A binder at this site has to solve two chemical problems at once: satisfy the backbone hydrogen-bonding groups of a strand, and cover the hydrophobic side chains around it without clashing with the charged residues nearby. The target was a GCN5-related N-acetyltransferase from Zymomonas.

Target sequence: MPQRPFISRIRKSNSGDGQRVMKIWRDAVQETHLFLKAKDRFEIEKSLSDFLPMASLWLAVDDSDNAIGFMLCSHNHLEALFIDPHFMGQGIGRRLVQQAISFCNDILSVDVNEENSQALGFYRHLGFIETGRSKTDRQGYPYPLIFMHLPRNILK

Starting binder, a miniprotein of 83 residues: MRRVFFHMSRRFFLMILAHLVSRHGHKSGFSDLDEEELEELLEKGVTRERLEAMKELAEAFGIEDTPEIRELFDRLEEAVKRR

The two are predicted to dock like this:
């Protein structure tokens, strides 16, 4: 039975990473059982493949340089964190957040939709705490964003 | 059963949408633009066809019912109607 490779390193994305990033994006979208209509899907995926890696994402890669997760952090704020579902439970997210911490010059923050219970649990497990919530425009609908930060930028 | 994990900010979602309306892309993948700049870019470039694709993306990521995304799509709908 083949064993999946352990994460080898974390590196910045570049123009050659289109297919790597799109694999992660596709896997994430497919797991929600929602698909773009065929008419627009190809054009959207082509555009994302060509240009999203230019955002200087941080990729977690294995020994063969296959991407298993990516993260974007701007101005001490986590903007995106995507992890290949086949590698969940291997600390990939923690390592990507550690990379974000390494270049923060202020407290690291994140905003998570209240409905995203998996992300809330992940950030809480890492030691993020709630600092506030966005306002809702109607009682009980829709769910707010939960503002969180990492005290002293120390995990756990 | 393993669960899919992803999380993205409103700003990151706007960066993705900007790729739908930009003819030549952007050298930083739009990562140097703030939300207001991204929204202006979308308003200038949105068509009816692209707006429907943007709504499908929001549904695929499970964010179509957040107030911030609904307000965005209302603005884009008005921009399409004014053309």
């Amino acid at each position: 039975m083949p064993q999946r490779p352990f994460i080898s390193r974390i590196r910045k994305s570049n123009s050659g990473d289109g297919q790597r990033v799109m694999k992660i994006w596709r896997d994430a979208v497919q797991e929600t059982h929602l698909f773009l209509k065929a008419k627009d899907r190809f054009e959207i995926e082509k555009s994302l493949s060509d240009f999203l890696p230019m955002a200087s994402l941080w990729l977690a890669v294995d020994d063969s340089d296959n991407a298993i997760g990516f993260m974007l952090c701007s101005h001490n704020h986590l903007e995106a964190l995507f992890i290949d579902p086949h590698f969940m439970g291997q600390g990939i997210g923690r390592r990507l957040v550690q990379q974000a911490i390494s270049f923060c010059n202020d407290i690291l923050s994140v905003d998570v939709n209240e409905e995203n219970s998996q992300a809330l649990g992940f950030y809480r497990h890492l030691g993020f705490i709630e600092t506030g919530r966005s306002k809702t425009d109607r009682q009980g609908y829709p769910y707010p964003l939960i503002f969180m930060h990492l005290p002293r930028n120390i995990l756990k | 059963m393993r669960r899919v994990f992803f999380h993205m900010s409103r700003r990151f979602f706007l960066m993705i949408l900007a790729h739908l309306v930009s003819r030549h892309g952007h050298k930083s993948g739009f990562s140097d633009l703030d939300e207001e700049e991204l929204e202006e870019l979308l308003e200038k470039g949105v068509t009816r066809e692209r707006l429907e694709a943007m709504k499908e993306l929001a549904e695929a990521f499970g964010i179509e019912d957040t107030p911030e995304i609904r307000e965005l799509f209302d603005r884009l709908e008005e921009a399409v109607k004014r053309r």

No experiment stands behind the structures or binding outcomes described here; all are predictions.

In the starting model, the binder's short strand, Phe5 to Met8, paired with the target strand carrying Leu81 and Ile83. Binder helix 1 lay against target Leu48, Phe51 and Leu72, helix 3 reached target Trp25 and Asp40, and helix 4 touched target Tyr141. Each variant was made from the best design so far, called the parent, and compared with it. Edits always refer to the binder.

S31F/P67G changed loop residue Ser31, which rested on target Ala55, and Pro67 of helix 4, which grazed target Asp137 and Tyr143. Under these edits, predicted binding was better, and the variant became the parent. Phe31 only brushed target Ala55 and Ser74, but Gly67 formed a backbone hydrogen bond with target Tyr143, and binder Arg10 picked up target Asp111 and Leu145. Glycine has the amide hydrogen and flexibility that proline lacks, which may have helped, although neither edit was tested alone.

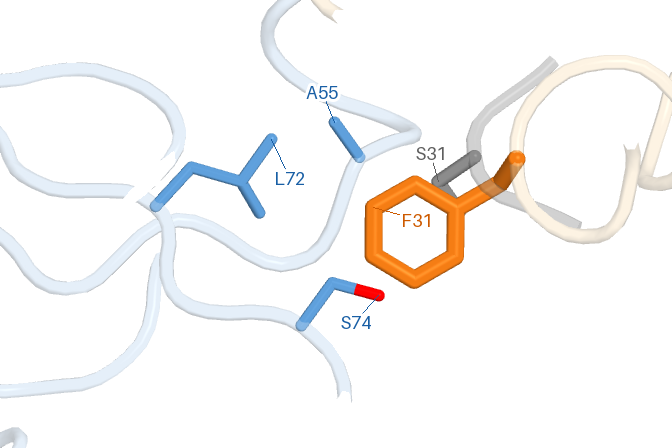
S31F beside target Ala55, Leu72 and Ser74, with the old side chain gray, the new one orange and target residues blue. These views use one predicted model apiece and draw its polar contacts as dashes; the description keeps to bonds found in a majority of the models.

I16Y/E56D replaced Ile16 in helix 1, which lay on target Leu48, and Glu56 in helix 3, which lay on target Lys37. In this variant, modelled recognition of the target was poorer than in the parent. Tyr16 added hydrogen bonds to target Ser47 and the Ile44 backbone, while Asp56 sat near target Asp40. Repulsion between those acids, or the cost of burying a hydroxyl, may have outweighed the new bonds.

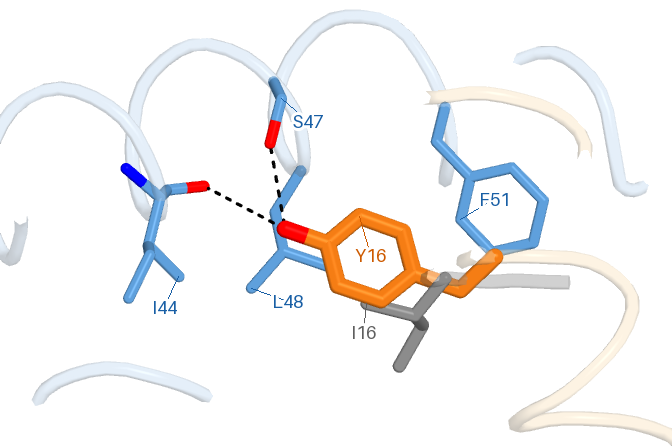
I16Y with target Ile44, Ser47, Leu48 and Phe51.

F12W/E49R altered Phe12 in helix 1, nestled among target Phe51, Leu52, Leu72 and Ala80, and Glu49 in helix 3, salt-bridged to target Lys39. The variant was predicted to lose affinity. Trp12 reached target Leu57 and Phe70, and Arg49 paired with target Asp40 but approached the positive Lys39. Binder His7 lost packing, suggesting that the larger ring disturbed the neighbouring strand.

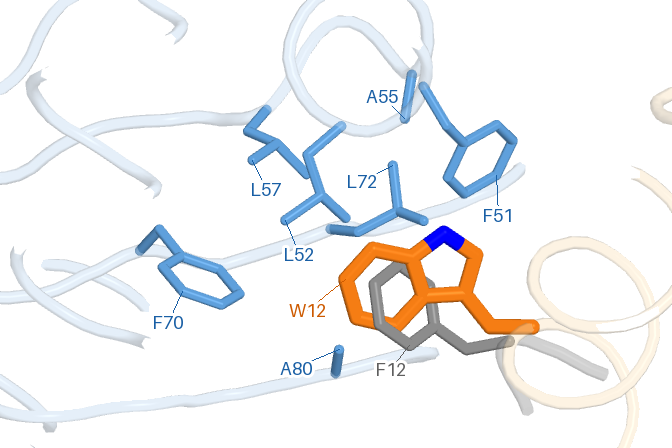
F12W among target Phe51, Leu52, Leu57, Phe70, Leu72 and Ala80.

E59K/A60Y changed two neighbours in helix 3: Glu59, which skimmed target Leu34, and Ala60, which met target Leu36. This binder was a comparable hit to the parent in the prediction and was not carried forward. Lys59 found no lasting partner, whereas Tyr60 contacted target Val29, Leu36 and Ile44 and hydrogen-bonded to Glu45. The extra contacts brought no evident net benefit.

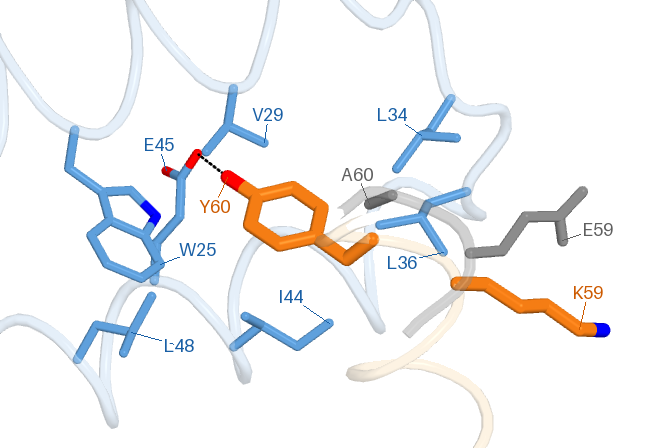
A60Y and E59K with target Val29, Leu34, Leu36, Ile44 and Glu45.

R3Y/L20Y put tyrosines at loop residue Arg3, loosely touching target Met88 and Gln118, and at Leu20 in helix 1, against target Ile44. With this pair, computed binding went down. Tyr3 grazed Gln118 and Tyr20 still met Ile44, so the local contacts explain little. Farther away, binder Arg10 lost its hold on target Asp111 and Leu145.

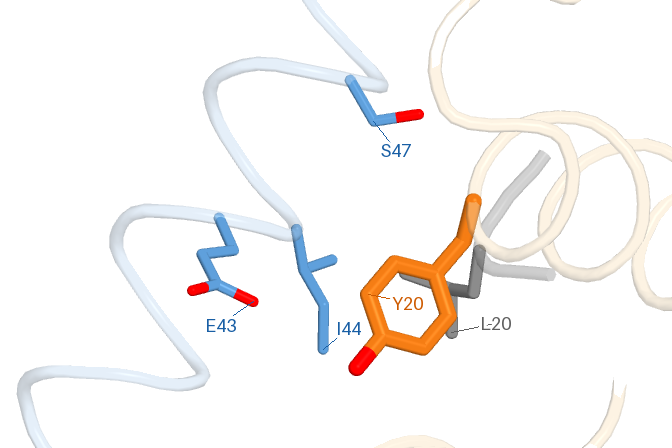
L20Y beside target Glu43, Ile44 and Ser47.

F6L/E49K replaced strand residue Phe6, which covered target Ala28, Thr32 and Phe82, and reversed the charge of Glu49, the partner of target Lys39. Under these edits, binding was predicted to be worse. Leu6 kept only Phe82 and lost the backbone hydrogen bond to target Asn116, while Lys49 made no stable contact. Either the reduced packing or the broken salt bridge could have been responsible.

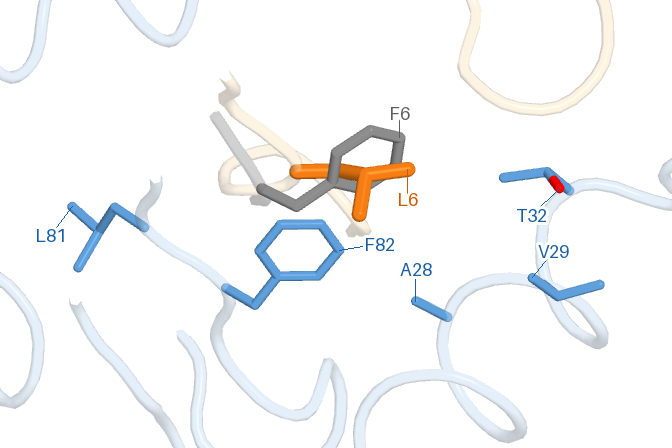
F6L with target Ala28, Thr32 and Phe82.

V4R/A60L changed Val4, just before the strand and against target Glu31, and Ala60, against target Leu36. Predicted recognition was about equal to that of the parent, which was retained. Arg4 made only glancing contacts, and Leu60 lay on target Val29 and Leu34. Position 60 thus appeared to have room for larger side chains without needing them.

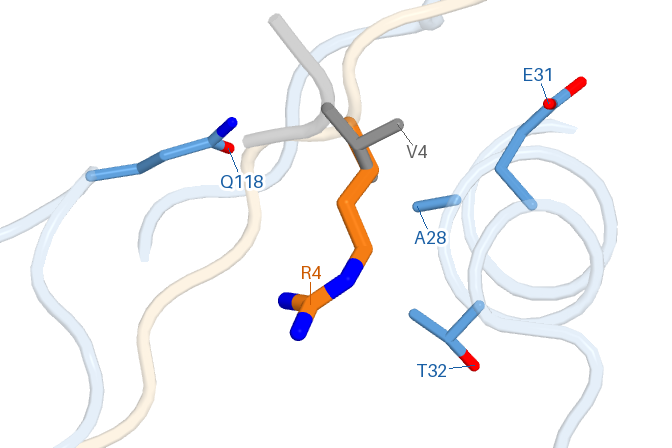
V4R near target Ala28, Glu31, Thr32 and Gln118.

H7L/F12H exchanged the pocket residue Phe12 and strand residue His7, which paired with the backbone of target Leu81 and hydrogen-bonded to target Tyr123 and the Asp111 backbone. The variant suffered a large loss of predicted affinity. It could not be placed reliably on the target, so its contacts are unknown. Leucine cannot make histidine's side-chain hydrogen bonds, and histidine is polar for a hydrophobic pocket; both plausibly mattered.

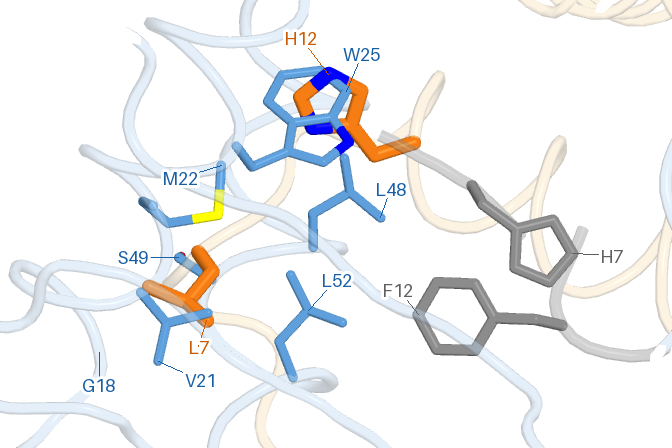
H7L/F12H laid onto the parent's pose, with target Met22, Trp25, Leu48 and Leu52.

F6V/R50I altered Phe6, over target Ala28, Thr32 and Phe82, and Arg50 in helix 3, salt-bridged to target Glu43. This binder was computed to be a weaker hit than the parent. Val6 held on to target Ala28, Phe82 and Asn116, but Ile50 had no steady partner. Valine probably filled the space less well, though the missing salt bridge may also have counted.

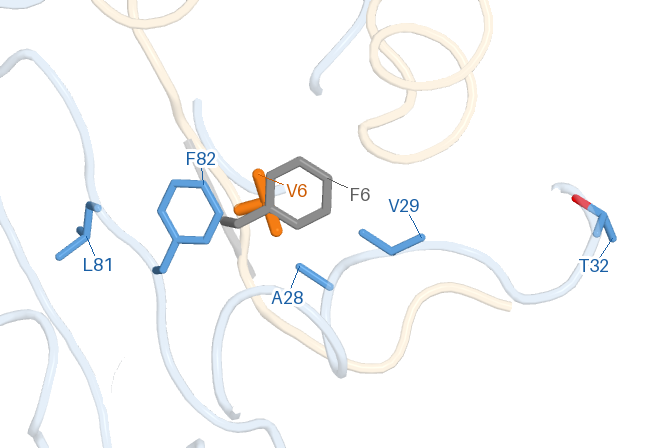
F6V with target Ala28, Thr32 and Phe82.

F5W/F31L changed strand residue Phe5, seated among target Leu81, Ile83, Met88, Gln118, Ala119 and Phe122, and Phe31, lightly touching target Ala55 and Ser74. Here, expected binding stayed about level, and the parent was kept. Trp5 had the same neighbours and the same backbone bond to Ile83, while Leu31 settled on target Phe51 and Ala55. The binder shifted, perhaps to accommodate the larger ring.

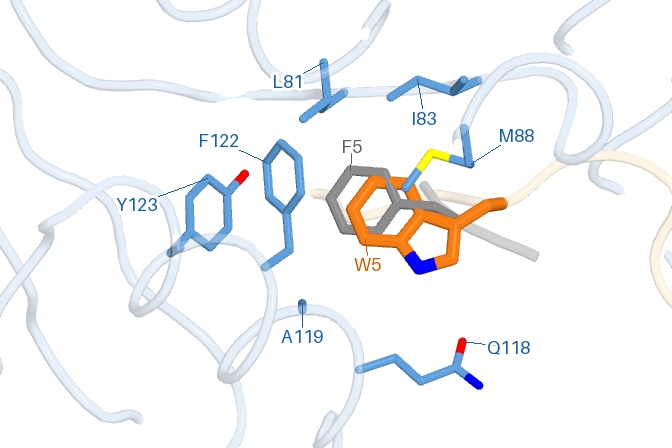
F5W among target Leu81, Ile83, Met88, Gln118, Ala119 and Phe122.

R2M/M8H replaced Arg2, a loop residue with no regular partner, and strand residue Met8, which leaned on target Phe82. Under these edits, modelled binding was worse. Met2 remained unengaged and His8 still met Phe82, but binder Arg10 and Phe12 lost contacts. A rigid, polar ring may cover Phe82 less well than flexible methionine does.

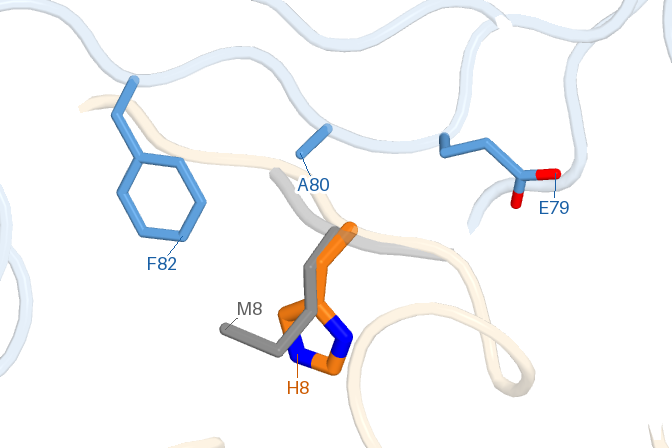
M8H beside target Glu79, Ala80 and Phe82.

H7M/S9Y changed His7, bonded to target Leu81, Asp111 and Tyr123, and Ser9, which followed the strand and held target Glu79 through backbone and side-chain hydrogen bonds. In this variant, predicted recognition was far poorer than in the parent. No trustworthy bound arrangement emerged. Methionine lacks histidine's polar nitrogens and tyrosine is much bulkier than serine, so either could have disrupted this network.

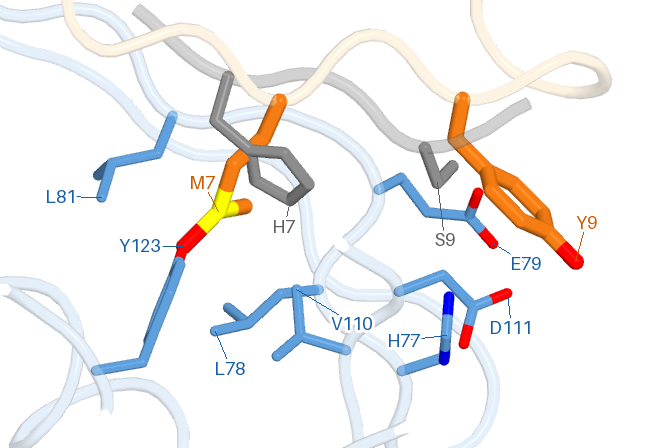
H7M/S9Y with target Glu79, Leu81, Asp111 and Tyr123.

F6I/E59K altered Phe6, on target Ala28, Thr32 and Phe82, and Glu59, at the fringe of target Leu34. The variant lost affinity in the prediction. Ile6 retained target Ala28, Phe82 and Asn116, and Lys59 had no lasting contact. Because E59K had been tolerated alongside A60Y, loss of the aromatic ring was the likelier cause.

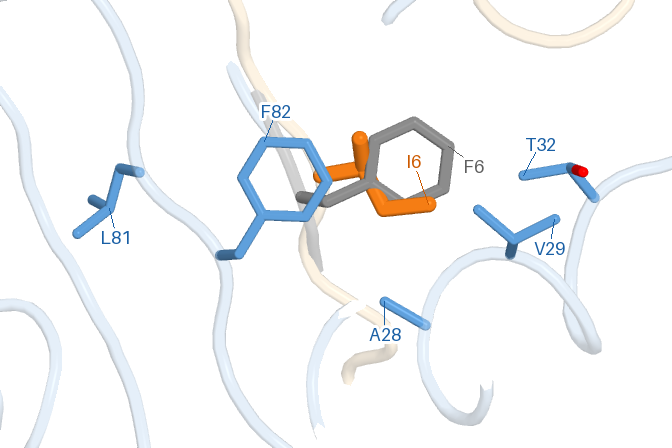
F6I with target Ala28, Thr32 and Phe82.

F6L/R11I combined replacement of the same Phe6 with that of Arg11 in helix 1, which formed a salt bridge with target Glu79. This binder was a far weaker predicted hit than the parent, and its position on the target was uncertain. F6L had fared less badly with E49K, suggesting that the Arg11 salt bridge mattered more than that of Glu49.

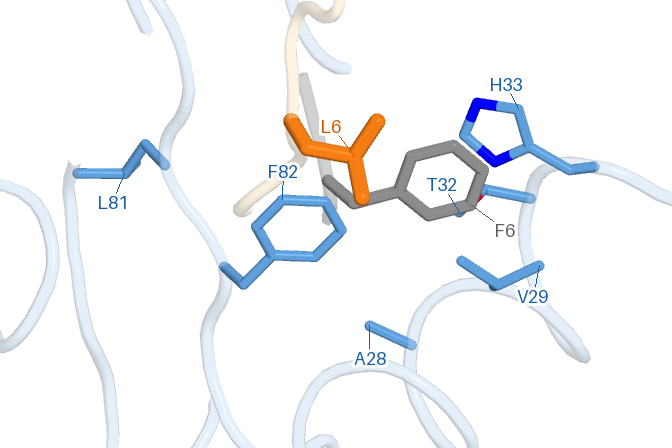
F6L with target Ala28, Val29, Thr32, His33 and Phe82.

R11E/M15F changed Arg11, paired with target Glu79, and Met15, one helical turn along and resting on target Phe51. With this pair, computed binding fell sharply, leaving no dependable model of the complex. An acid facing Glu79 would be expected to turn attraction into repulsion, although crowding by Phe15 could not be excluded.

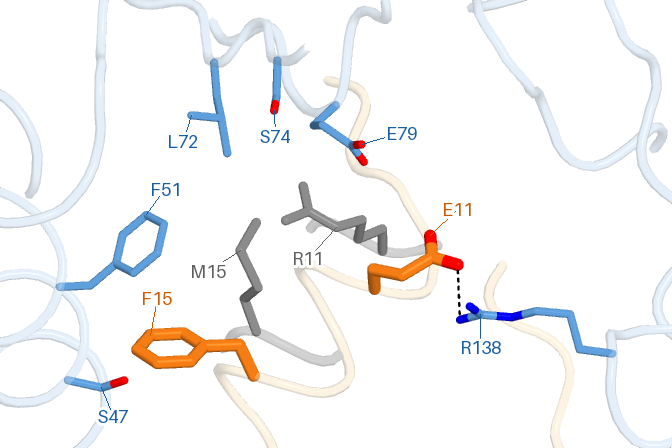
R11E/M15F with target Phe51, Leu72, Glu79 and Arg138.

I16K/E68D replaced Ile16, against target Leu48, and Glu68 in helix 4, against target Ser134. Under these edits, predicted binding was far worse. The binder found no convincing placement. Burying a lysine charge on a hydrophobic patch seems costlier than shortening an acid, but the two effects were not separated.

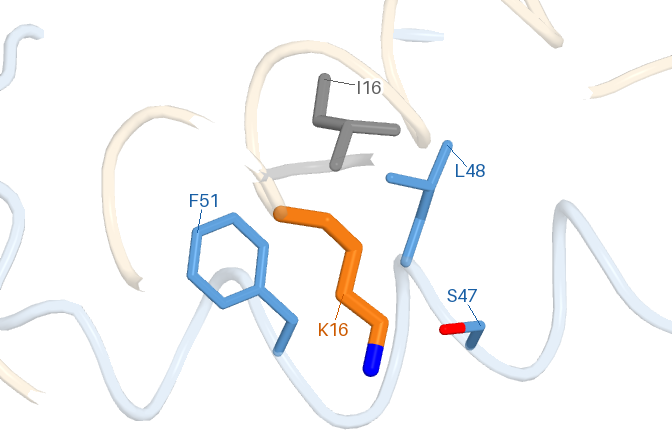
I16K laid onto the parent's pose, with target Ser47, Leu48 and Phe51.

H19F/E56S changed His19 in helix 1, which touched target Phe51, and Glu56, which touched target Lys37. In this variant, modelled recognition improved over the parent, and it became the new parent. Phe19 spread across target Ser47, Asp50 and Phe51, while Ser56 only brushed target Leu36 and Asp40. Helix 4 gained contacts with target Ser134, Thr136 and Tyr141 as binder Asp65 lost others. A more hydrophobic ring on Phe51, less negative charge near Asp40, or both could explain the gain.

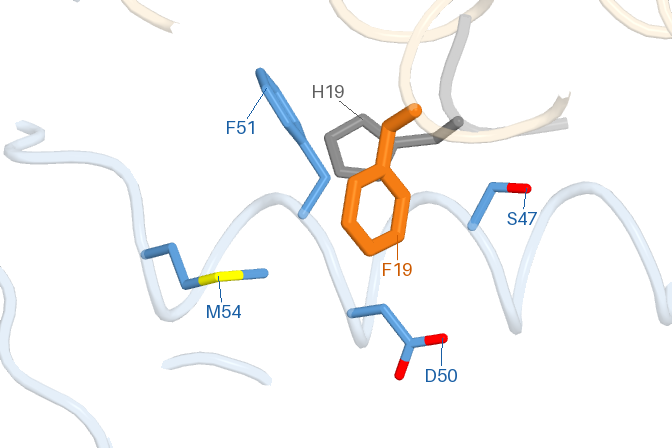
H19F with target Ser47, Asp50, Phe51 and Met54.

F5Y/L20M altered Phe5, in its pocket by target Leu81, Ala119 and Phe122, and Leu20, now just grazing target Ser47. The variant roughly kept its predicted affinity and was not adopted. Tyr5 preserved the backbone bond to target Ile83 but left those pocket residues for target Ala28, Glu31 and Pro85, and binder Val4 took up Ala119. The hydroxyl may have preferred a less buried position.

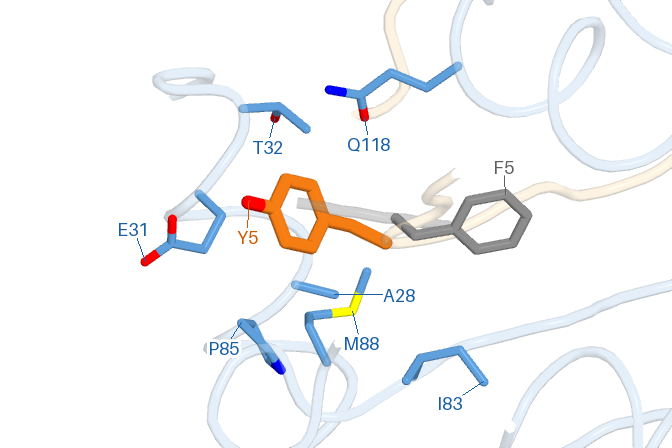
F5Y among target Ala28, Glu31, Ile83, Pro85, Met88 and Gln118.

R23K/E52S changed loop residue Arg23, salt-bridged to target Glu43, and Glu52 in helix 3, which had no consistent partner. This binder was a comparable predicted hit, and the parent stayed. Neither new residue engaged the target steadily, so that salt bridge probably contributed little.

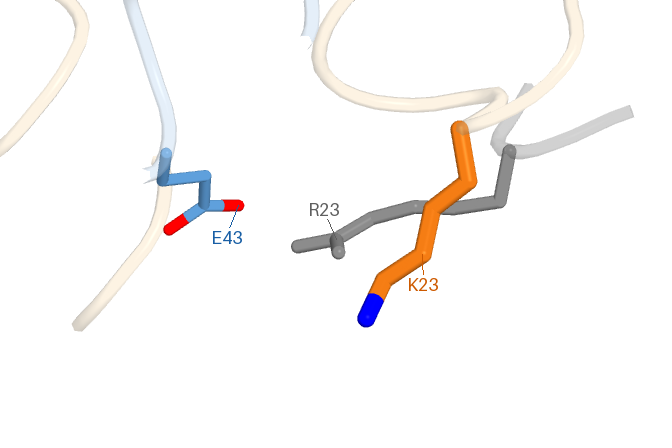
R23K beside target Glu43.

The best design overall carried S31F/P67G and H19F/E56S, and it was predicted to bind far better than the start.

Final sequence: MRRVFFHMSRRFFLMILAFLVSRHGHKSGFFDLDEEELEELLEKGVTRERLEAMKSLAEAFGIEDTGEIRELFDRLEEAVKRR

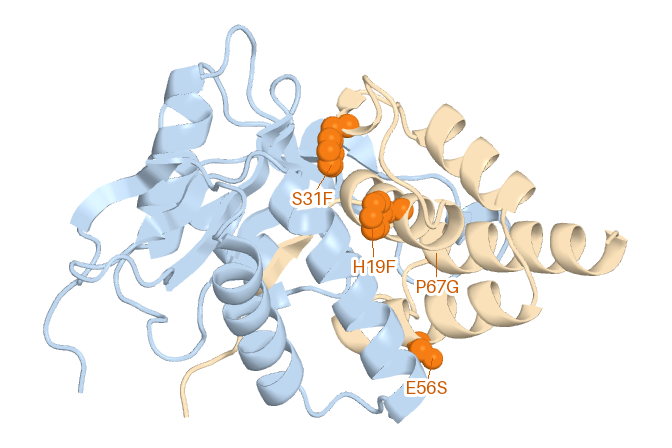
The final complex, with the target pale blue, the binder pale orange and the side chains that differ from the start as orange spheres.

For this target, the predictions favor a binder anchored by its strand and the start of helix 1, though paired edits make each assignment an inference. Position 5 accepts any of the three large aromatics, whereas position 6 prefers phenylalanine to leucine, valine or isoleucine, and position 8 prefers methionine to histidine. His7 and Ser9 supply closely fitted hydrogen bonds, and Arg11 supplies a positive charge for target Glu79. Along helix 1, Phe12, Met15, Ile16 and Phe19 offer a hydrophobic face to the patch around target Leu48 and Phe51. Gly67 appears to let helix 4 bond to the backbone at target Tyr143, while binder positions 4, 23, 52 and 60 seem permissive.

The predictions argue against removing the polar groups at binder positions 7 and 11, enlarging Ser9 or Phe12, putting polar or charged side chains at 12 or 16, and bringing an acid close to target Glu79.